Scientist: The target is a bacterial MoaD/ThiS family protein.

Target sequence: MVKIKLYGRAKELVGKEELNLKIEGQITLEELTKRIAKDWGKISSREAQTILINGRNCIFMEGLQTQIKDSDLVEILPIISGG

Starting nanobody, numbered sequentially: QVQLVESGGRLVQTGGSLRLSCAASGDTFNILEVGWFRQAPGKEREFVAAIEWADGRIYYADSVAGRFTISRDNAKNTVALQMNSLKPEDTAIYYCAADVRIAEHVYLVYWGQGTQVTVSS

Here is the predicted structure of the unmutated complex.
Amino acid sequence: MVKIKLYGRAKELVGKEELNLKIEGQITLEELTKRIAKDWGKISSREAQTILINGRNCIFMEGLQTQIKDSDLVEILPIISGG
Amino acid sequence: QVQLVESGGRLVQTGGSLRLSCAASGDTFNILEVGWFRQAPGKEREFVAAIEWADGRIYYADSVAGRFTISRDNAKNTVALQMNSLKPEDTAIYYCAADVRIAEHVYLVYWGQGTQVTVSS
């Protein structure tokens, strides 16, 4: 199971602070985000969305194309706007 | 709160070597990871290499593995990228970036201004 922790806007839109998602093999982070929110565009429409994979910021990997495996921890952090 | 300054970019020939440096200053206590990224004209910025601040764990993009080496200076707050066996496709602006925890569950990525690397045929 992929454990997903949600903070800020993502938590408000999904209505939960933690989800567990069963996956087989690997999926991209982009696909994962689409599965957790029907309207992911509202969550990701902000300029600076930080997503951690096992404690590391995904931009230091393949960004939204980063492969997510079973037992990974994904943290979707509050959107930081320029003010 | 964190400033990053890259240096060392210049023109080199194919097969040559070049060493880039990134100096971090300001509130460096909460740096988690420092990495190098590059952007060629007309392309999206891509990850090159990174080093975790606490553990020293290192990551490379497949395209540079075996040719590039990231290291952290023991004098700290400086990260280097040694680039060997350079190819024309390594031509890009190289950026240093730091992932910094600024509060509980709040992280910012700070970027340097970039340094141009040009590899001629």
């Amino acid at each position: 199971m992929v454990k997903i922790k949600l903070y800020g806007r993502a938590k408000e839109l999904v209505g939960k602070e933690e989800l567990n998602l069963k996956i087989e093999g690997q999926i991209t982070l982009e696909e994962l985000t689409k599965r957790i929110a029907k309207d992911w565009g509202k969550i990701s429409s902000r300029e600076a969305q930080t997503i951690l994979i096992n404690g590391r910021n995904c931009i230091f990997m393949e960004g939204l194309q980063t492969q997510i495996k079973d037992s990974d921890l994904v943290e979707i952090l509050p959107i930081i706007s320029g003010g | 709160q964190v400033q990053l300054v890259e240096s060392g970019g210049r023109l080199v020939q194919t097969g040559g070597s070049l060493r880039l440096s990134c100096a971090a200053s300001g509130d460096t206590f909460n740096i988690l990871e420092v990495g190098w990224f590059r952007q060629a004209p007309g392309k999206e910025r891509e990850f090159v290499a990174a080093i975790e601040w606490a553990d020293g764990r290192i990551y490379y993009a497949d395209s540079v593995a075996g040719r590039f080496t990231i290291s952290r200076d023991n004098a700290k707050n400086t990260v280097a990228l040694q680039m060997n066996s350079l190819k024309p496709e390594d031509t890009a602006i190289y950026y240093c970036a730091a992932d910094v925890r600024i509060a509980e569950h709040v992280y910012l990525v700070y970027w340097g201004q970039g340094t141009q690397v040009t590899v001629s045929s």

Colleague: Every structure and outcome here is a computational prediction, not a measurement.

Scientist: Nanobody G35 grazes target F60, while D99 hydrogen-bonds to target N57 and rests against F60. How should the G35E, D99N mutant rank against the starting baseline?

Colleague: Far below it, with no reliable binding mode predicted. Glutamate may crowd F60, or position 99 may need its charge.

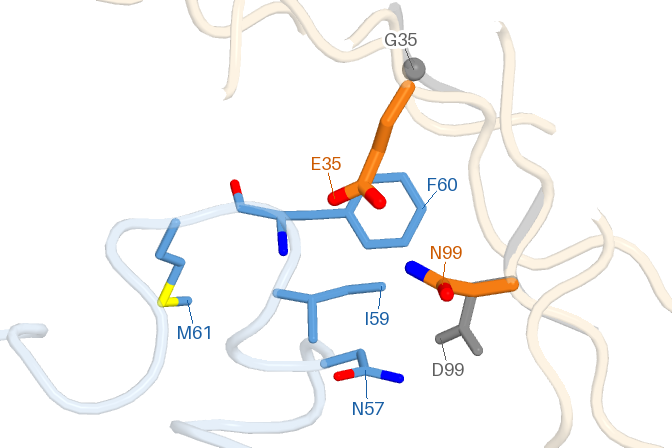
G35E and D99N overlaid on the baseline near target N57 and F60, with old side chains gray, new ones orange and target residues blue. Throughout, dashed lines are the polar contacts of just the one model drawn; the text goes by what most predictions agree on, which may be fewer bonds.

Scientist: Nanobody E33 forms a salt bridge with target R56, H105 touches target Y7, and V106 touches target I80. Do E33W, D99W, H105M and V106W improve binding?

Colleague: No, predicted binding is much worse, and the complex becomes uncertain. Losing two acids while fitting in three tryptophans probably asks too much.

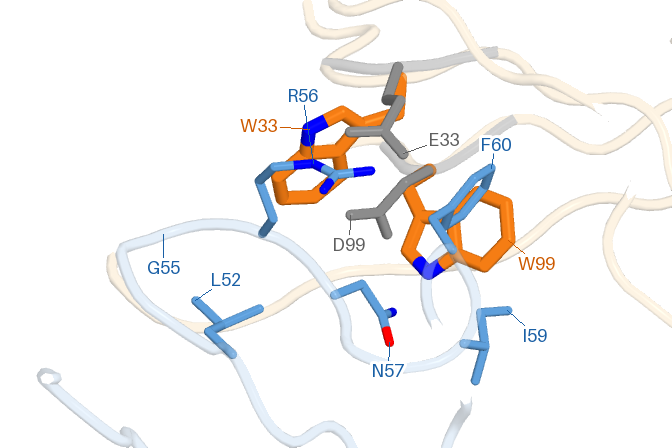
E33W and D99W overlaid near target R56, N57 and F60.

Scientist: Tell me whether E33Q with L108Y affects binding. The old leucine lies against target I80.

Colleague: It seems to: predicted binding weakens sharply, leaving no dependable placement. Glutamine keeps glutamate's shape but cannot form the salt bridge. That could explain it, though tyrosine may contribute.

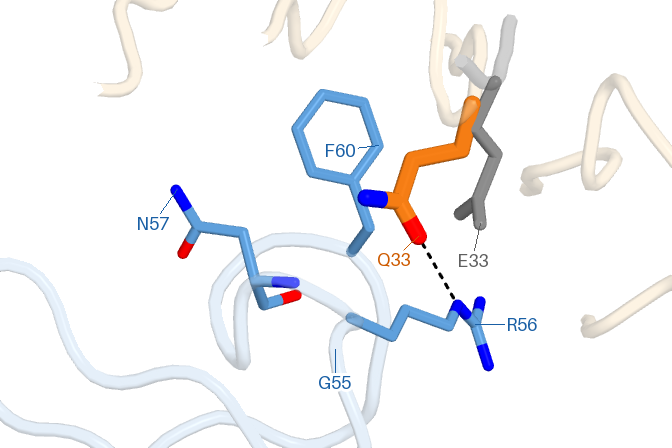
E33Q beside target R56 and F60.

Scientist: Nanobody A97, like G35, just brushes target F60. Do G35N, A97Y, D99E and L108R do anything to binding?

Colleague: Yes, they greatly weaken it in the prediction, which settles on no clear complex. Enlarging several side chains around one phenylalanine may overfill the space.

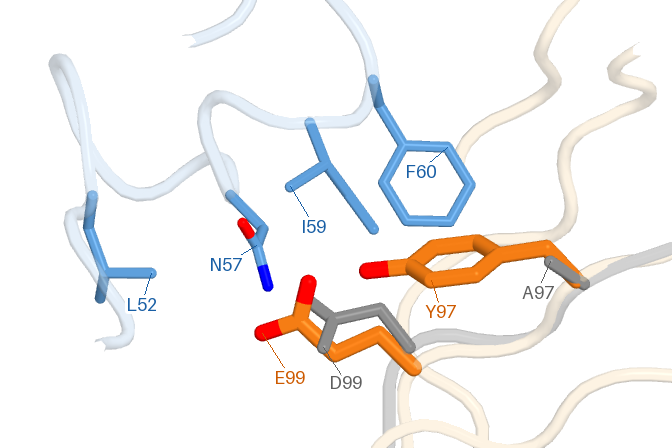
D99E and A97Y overlaid near target N57, I59 and F60.

Scientist: I'm worried A97Y with H105F might wreck binding, at the contacts with target F60 and Y7 respectively. Should I be?

Colleague: Yes, binding is predicted to worsen greatly, with no trustworthy arrangement. Both mutants containing A97Y fare badly, so its ring may not fit, but H105F remains a suspect.

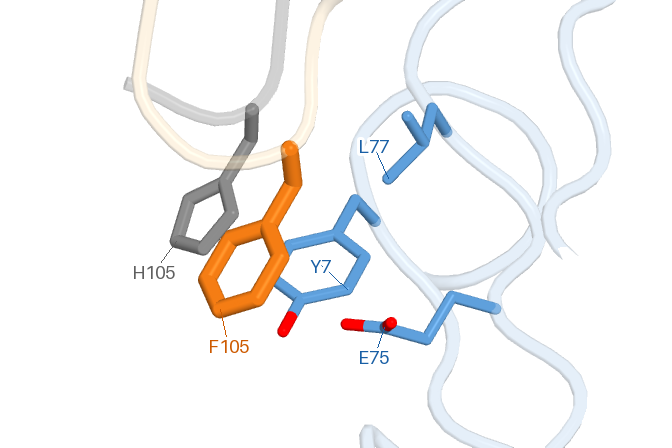
H105F overlaid near target Y7, E75 and L77.

Scientist: Nanobody Y59 leans on target R56, and Y107 covers target T50, L52 and L77. Where does G35T, Y59W, D99T, Y107D rank?

Colleague: Far below the baseline, without a convincing predicted complex. Among several possible causes, a short, charged aspartate is a poor cover for two leucines.

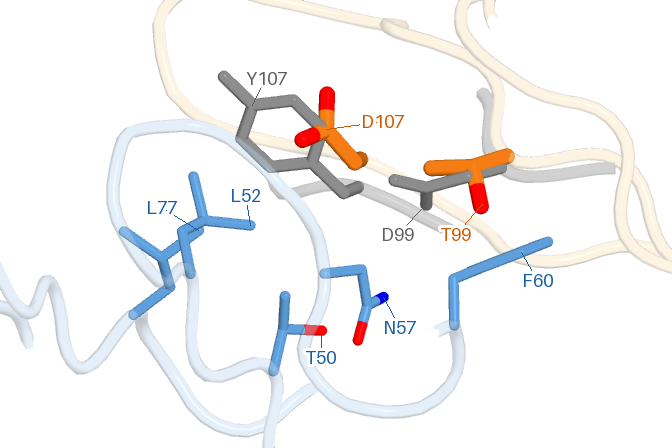
Y107D and D99T overlaid near target L52, N57, F60 and L77.

Scientist: Do D99E and V106I improve binding, at the contacts with target N57, F60 and I80?

Colleague: No, predicted binding is worse. Both residues keep their partners, including the hydrogen bond to N57, and nanobody A50 now meets F60. The contacts don't explain the decline.

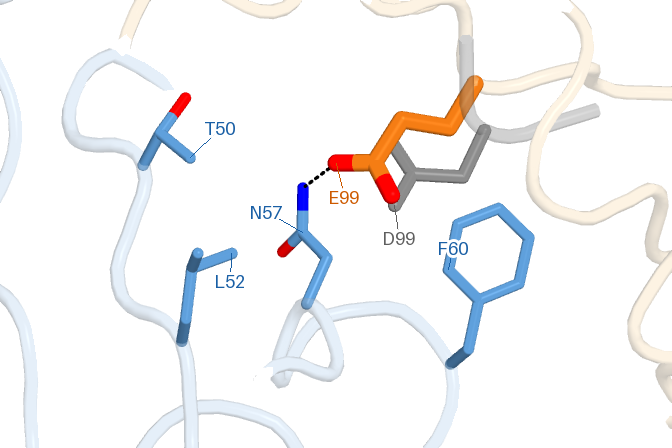
D99E beside target N57 and F60.

Scientist: Tell me whether Y107R with L108A affects binding. The old residues touch target T50, L52 and L77, and target I80, respectively.

Colleague: It seems to: predicted binding improves greatly, making this the new baseline. R107 keeps the tyrosine's partners and adds a hydrogen bond to the backbone of target G55. A108 has no consistent contact, while nanobody E52 now touches target R56. Arginine plausibly suits this spot because its hydrocarbon stem can cover the leucines while its tip donates a hydrogen bond, though neither mutation is tested alone.

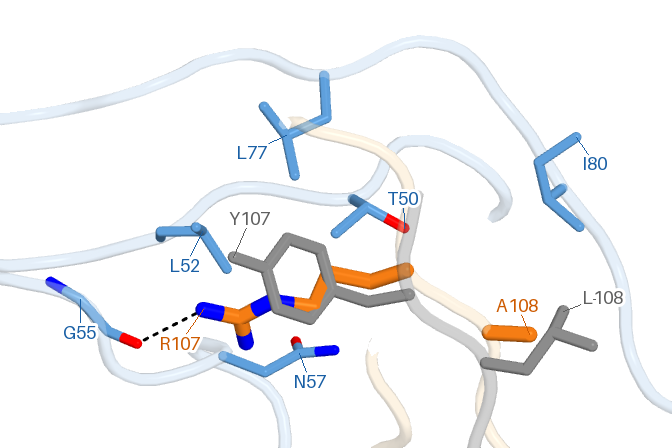
Y107R and L108A near target L52, G55, L77 and I80.

Scientist: Nanobody V109 sits against target I59. Do G35F, Y59D, R107N and V109P do anything to binding?

Colleague: Yes, they weaken predicted binding greatly, and the docking becomes unreliable. Asparagine lacks arginine's reach, proline restricts the backbone, and phenylalanine may crowd target F60. Any could be responsible, as could losing the ring at 59.

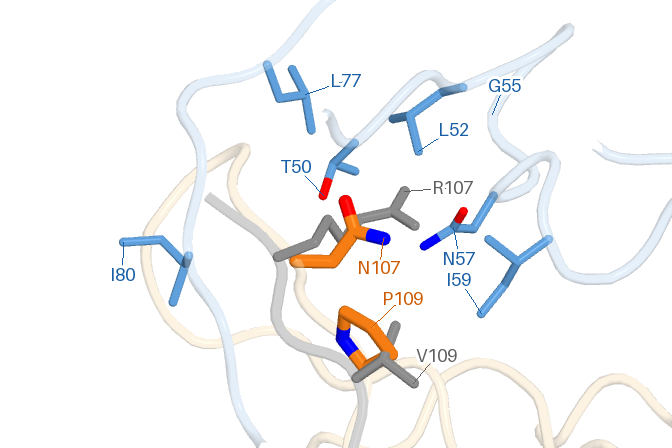
R107N and V109P overlaid near target L52, G55, I59 and I80.

Scientist: Nanobody A54 has no regular target contact, and D99 still meets target N57 and F60. Should I worry about A54I with D99E?

Colleague: No, they seem to leave predicted binding about the same, so the baseline stays. I54 makes no lasting contact, and E99 preserves aspartate's interactions, suggesting either acid fits. Nanobody A50 gains target F60 and E52 forms a salt bridge with target R56, while R107 loses target T50.

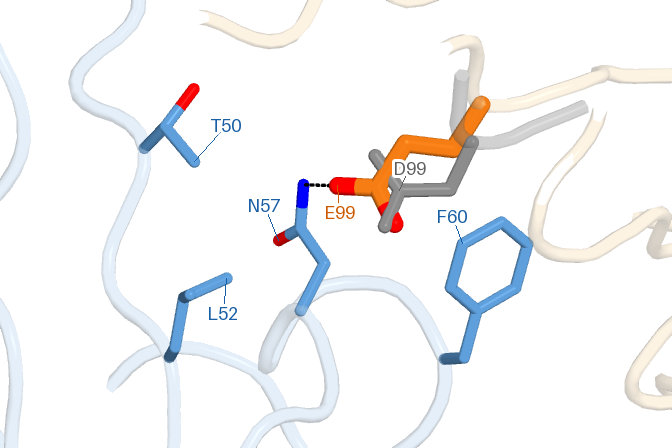
D99E near target L52, N57 and F60.

Scientist: Nanobody V34 skims target F60. How does V34G with D99L rank?

Colleague: Far below the baseline, with no credible complex predicted. Leucine's side chain cannot hydrogen-bond to target N57, and glycine may loosen the nanobody's fold.

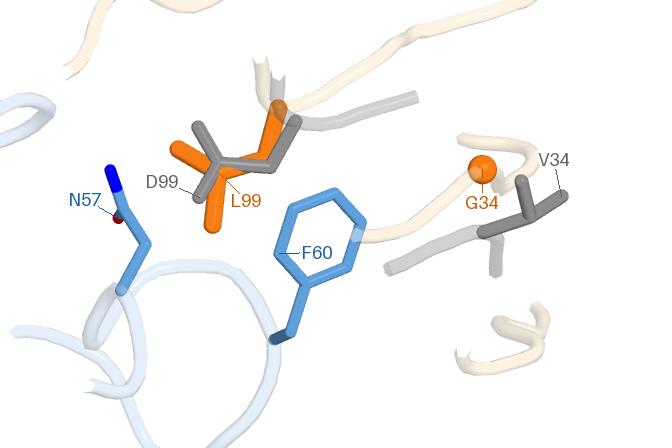
D99L and V34G near target N57 and F60.

Scientist: Do E33Y and H105M improve binding? The glutamate contacts target R56 and F60, the histidine target Y7.

Colleague: No, predicted binding is much worse. Y33 still touches R56 and F60, but the salt bridge disappears, and nanobody E52 loses R56. M105 keeps Y7 and adds target L77. I suspect the extra packing cannot replace the charge pairing.

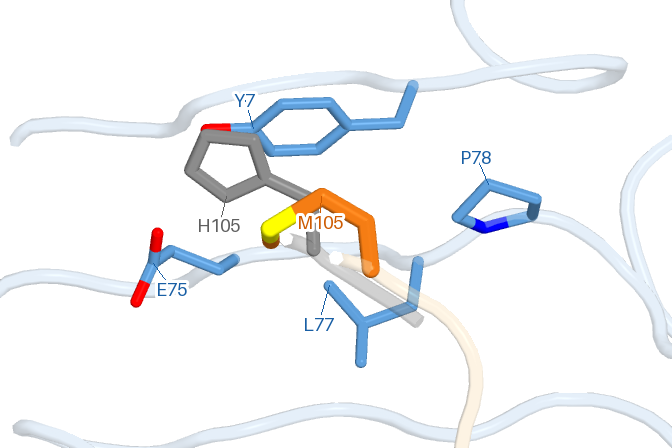
H105M beside target Y7 and L77.

Scientist: Tell me whether Y59G, A108V, V109T and Y110R affect binding. Y59 touches target R56, V109 touches target I59, and the other two lack stable contacts.

Colleague: They seem to: predicted binding weakens. G59 loses R56, T109 retains I59, and V108 and R110 make no persistent contact, though nanobody A50 gains target F60. Removing the ring beside R56, or putting a hydroxyl against isoleucine, may be the cost.

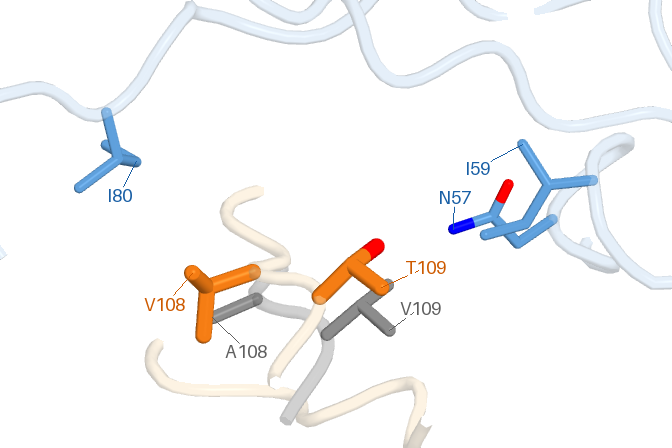
V109T and A108V near target I59 and I80.

Scientist: Do N30S, I58T, A97M and D99E do anything to binding? The first two sites lack regular contacts, A97 brushes target F60, and D99 meets target N57 and F60.

Colleague: Yes, they strengthen predicted binding, and all four join the baseline. M97 packs against target I59 and F60, E99 keeps aspartate's interactions, and S30 and T58 still make no consistent contact. Nanobody A50, I102 and V106 gain target F60, I80 and P78 respectively, while R107 loses target T50 and V109 loses I59. Flexible methionine may fill a hydrophobic space that rigid tyrosine cannot, but its contribution isn't isolated.

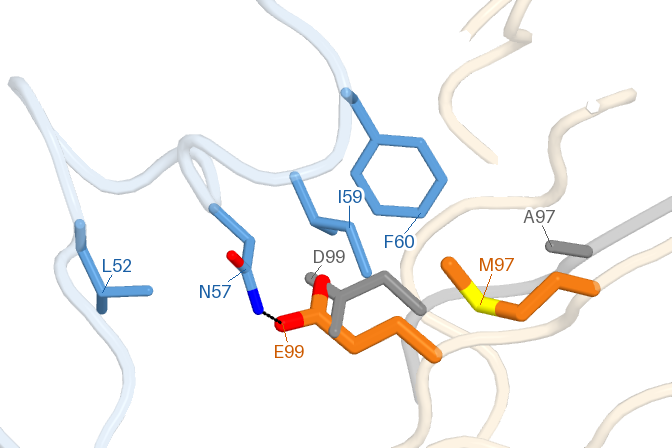
D99E and A97M beside target N57, I59 and F60.

Scientist: In this baseline, R107 touches target L52, L77 and G55, and forms backbone-to-backbone hydrogen bonds with target P78 and I80. Should I worry about V34S, G35T, I102M and R107L?

Colleague: Yes, predicted binding falls steeply, and the nanobody has no assured position. Leucine cannot supply arginine's hydrogen bond to G55, and the changes at 34 and 35 may disturb the surface facing target F60.

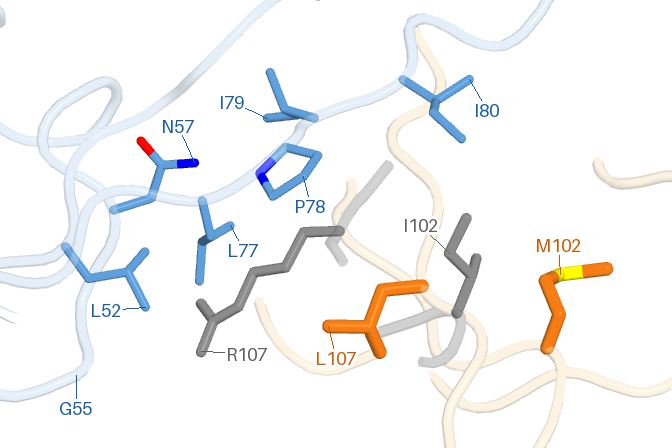
R107L and I102M overlaid near target L52, G55, L77 and I80.

Scientist: How does E33G, V34I, I102K, R107K rank? Those sites face target R56, F60, I80 and the G55 region, respectively.

Colleague: Far below the baseline, with the predicted complex unresolved. The salt bridge at 33 is removed and a charge replaces a hydrophobic contact at 102, so this says little about lysine at 107 alone.

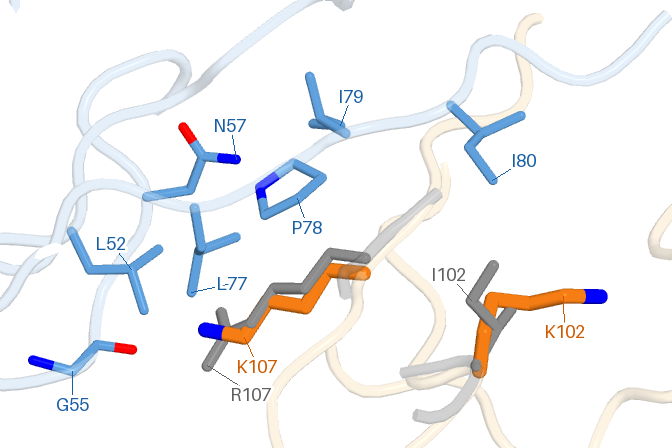
R107K and I102K overlaid near target G55, L77 and I80.

Scientist: Nanobody V109 now touches target I79 and pairs its backbone with target I80 and G82, while Y110 touches G82. Do Y59K, E99V, V109A and Y110W improve binding?

Colleague: No, predicted binding is much worse, and the nanobody docks differently. K59 leaves target R56 for F60 and the M61 backbone, and V99 only grazes target N57 and L77. A109 touches target T50 and pairs with P78 and I80, while W110 meets I80. Losing the hydrogen bond to N57 and placing lysine near R56 may both favor this shift.

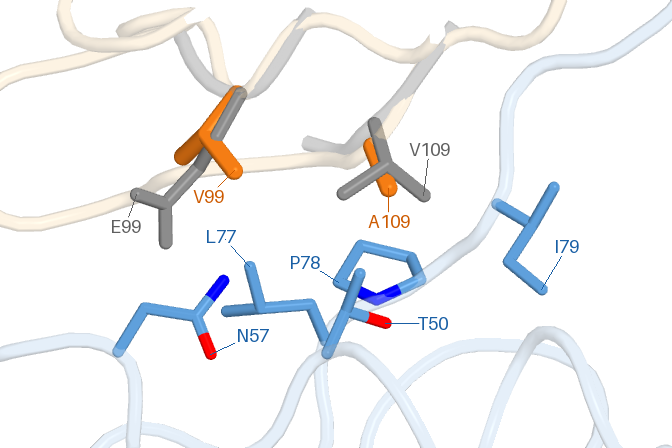
V109A and E99V near target N57, P78 and I79, with the old binder overlaid on the new pose.

Scientist: Tell me whether G35K, E99S, I102V and H105S affect binding. The old residues meet target F60, N57, I80 and Y7, respectively.

Colleague: They seem to: predicted binding weakens greatly, with no well-defined complex. Three contacting side chains shrink while lysine may crowd F60, and the effects can't be separated.

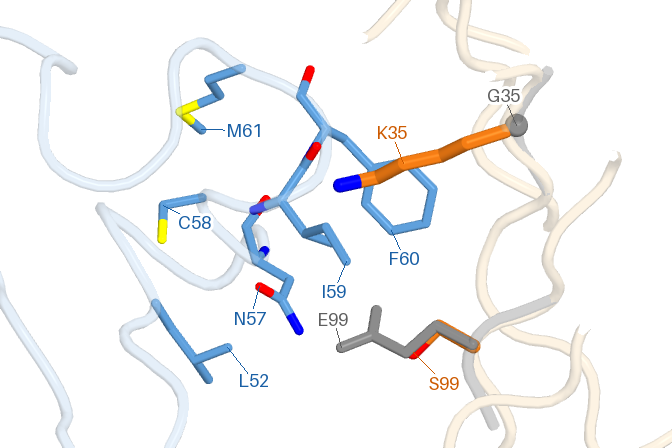
E99S and G35K overlaid near target N57, I59 and F60.

Scientist: Which design is best overall?

Colleague: The one carrying N30S, I58T, A97M, D99E, Y107R and L108A. It has a confidently modelled interface and is predicted to bind far better than the start.

Final sequence: QVQLVESGGRLVQTGGSLRLSCAASGDTFSILEVGWFRQAPGKEREFVAAIEWADGRTYYADSVAGRFTISRDNAKNTVALQMNSLKPEDTAIYYCMAEVRIAEHVRAVYWGQGTQVTVSS

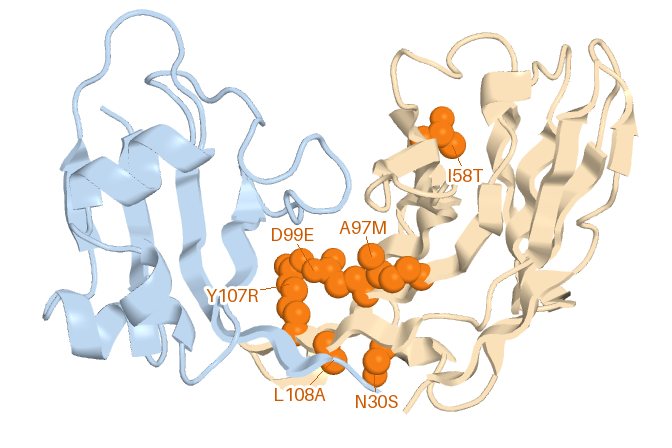
The final complex, with target pale blue, nanobody pale orange and mutated side chains as orange spheres.

Scientist: So what does this target want from a binder?

Colleague: The predictions favor complementing two regions. Around the target loop, they favor nanobody E33 and Y59 against R56, and an acid at 99 hydrogen-bonding to N57. Target I59 and F60 suit a hydrophobic cradle of nanobody F37, F47, A50 and M97, with glycine kept at 35.

Along target residues 78 to 82, they favor backbone pairing through nanobody positions 107 and 109, supported by nonpolar side chains at 102, 106, 108 and 109. They also favor arginine at 107, spanning target L52 and L77 to reach the G55 backbone, and retaining H105 against target Y7.

They disfavor removing the acid at 33 or 99, enlarging G35, putting tyrosine at 97, or replacing Y59 or R107. Every mutant combines mutations, so these preferences for individual positions remain inferences.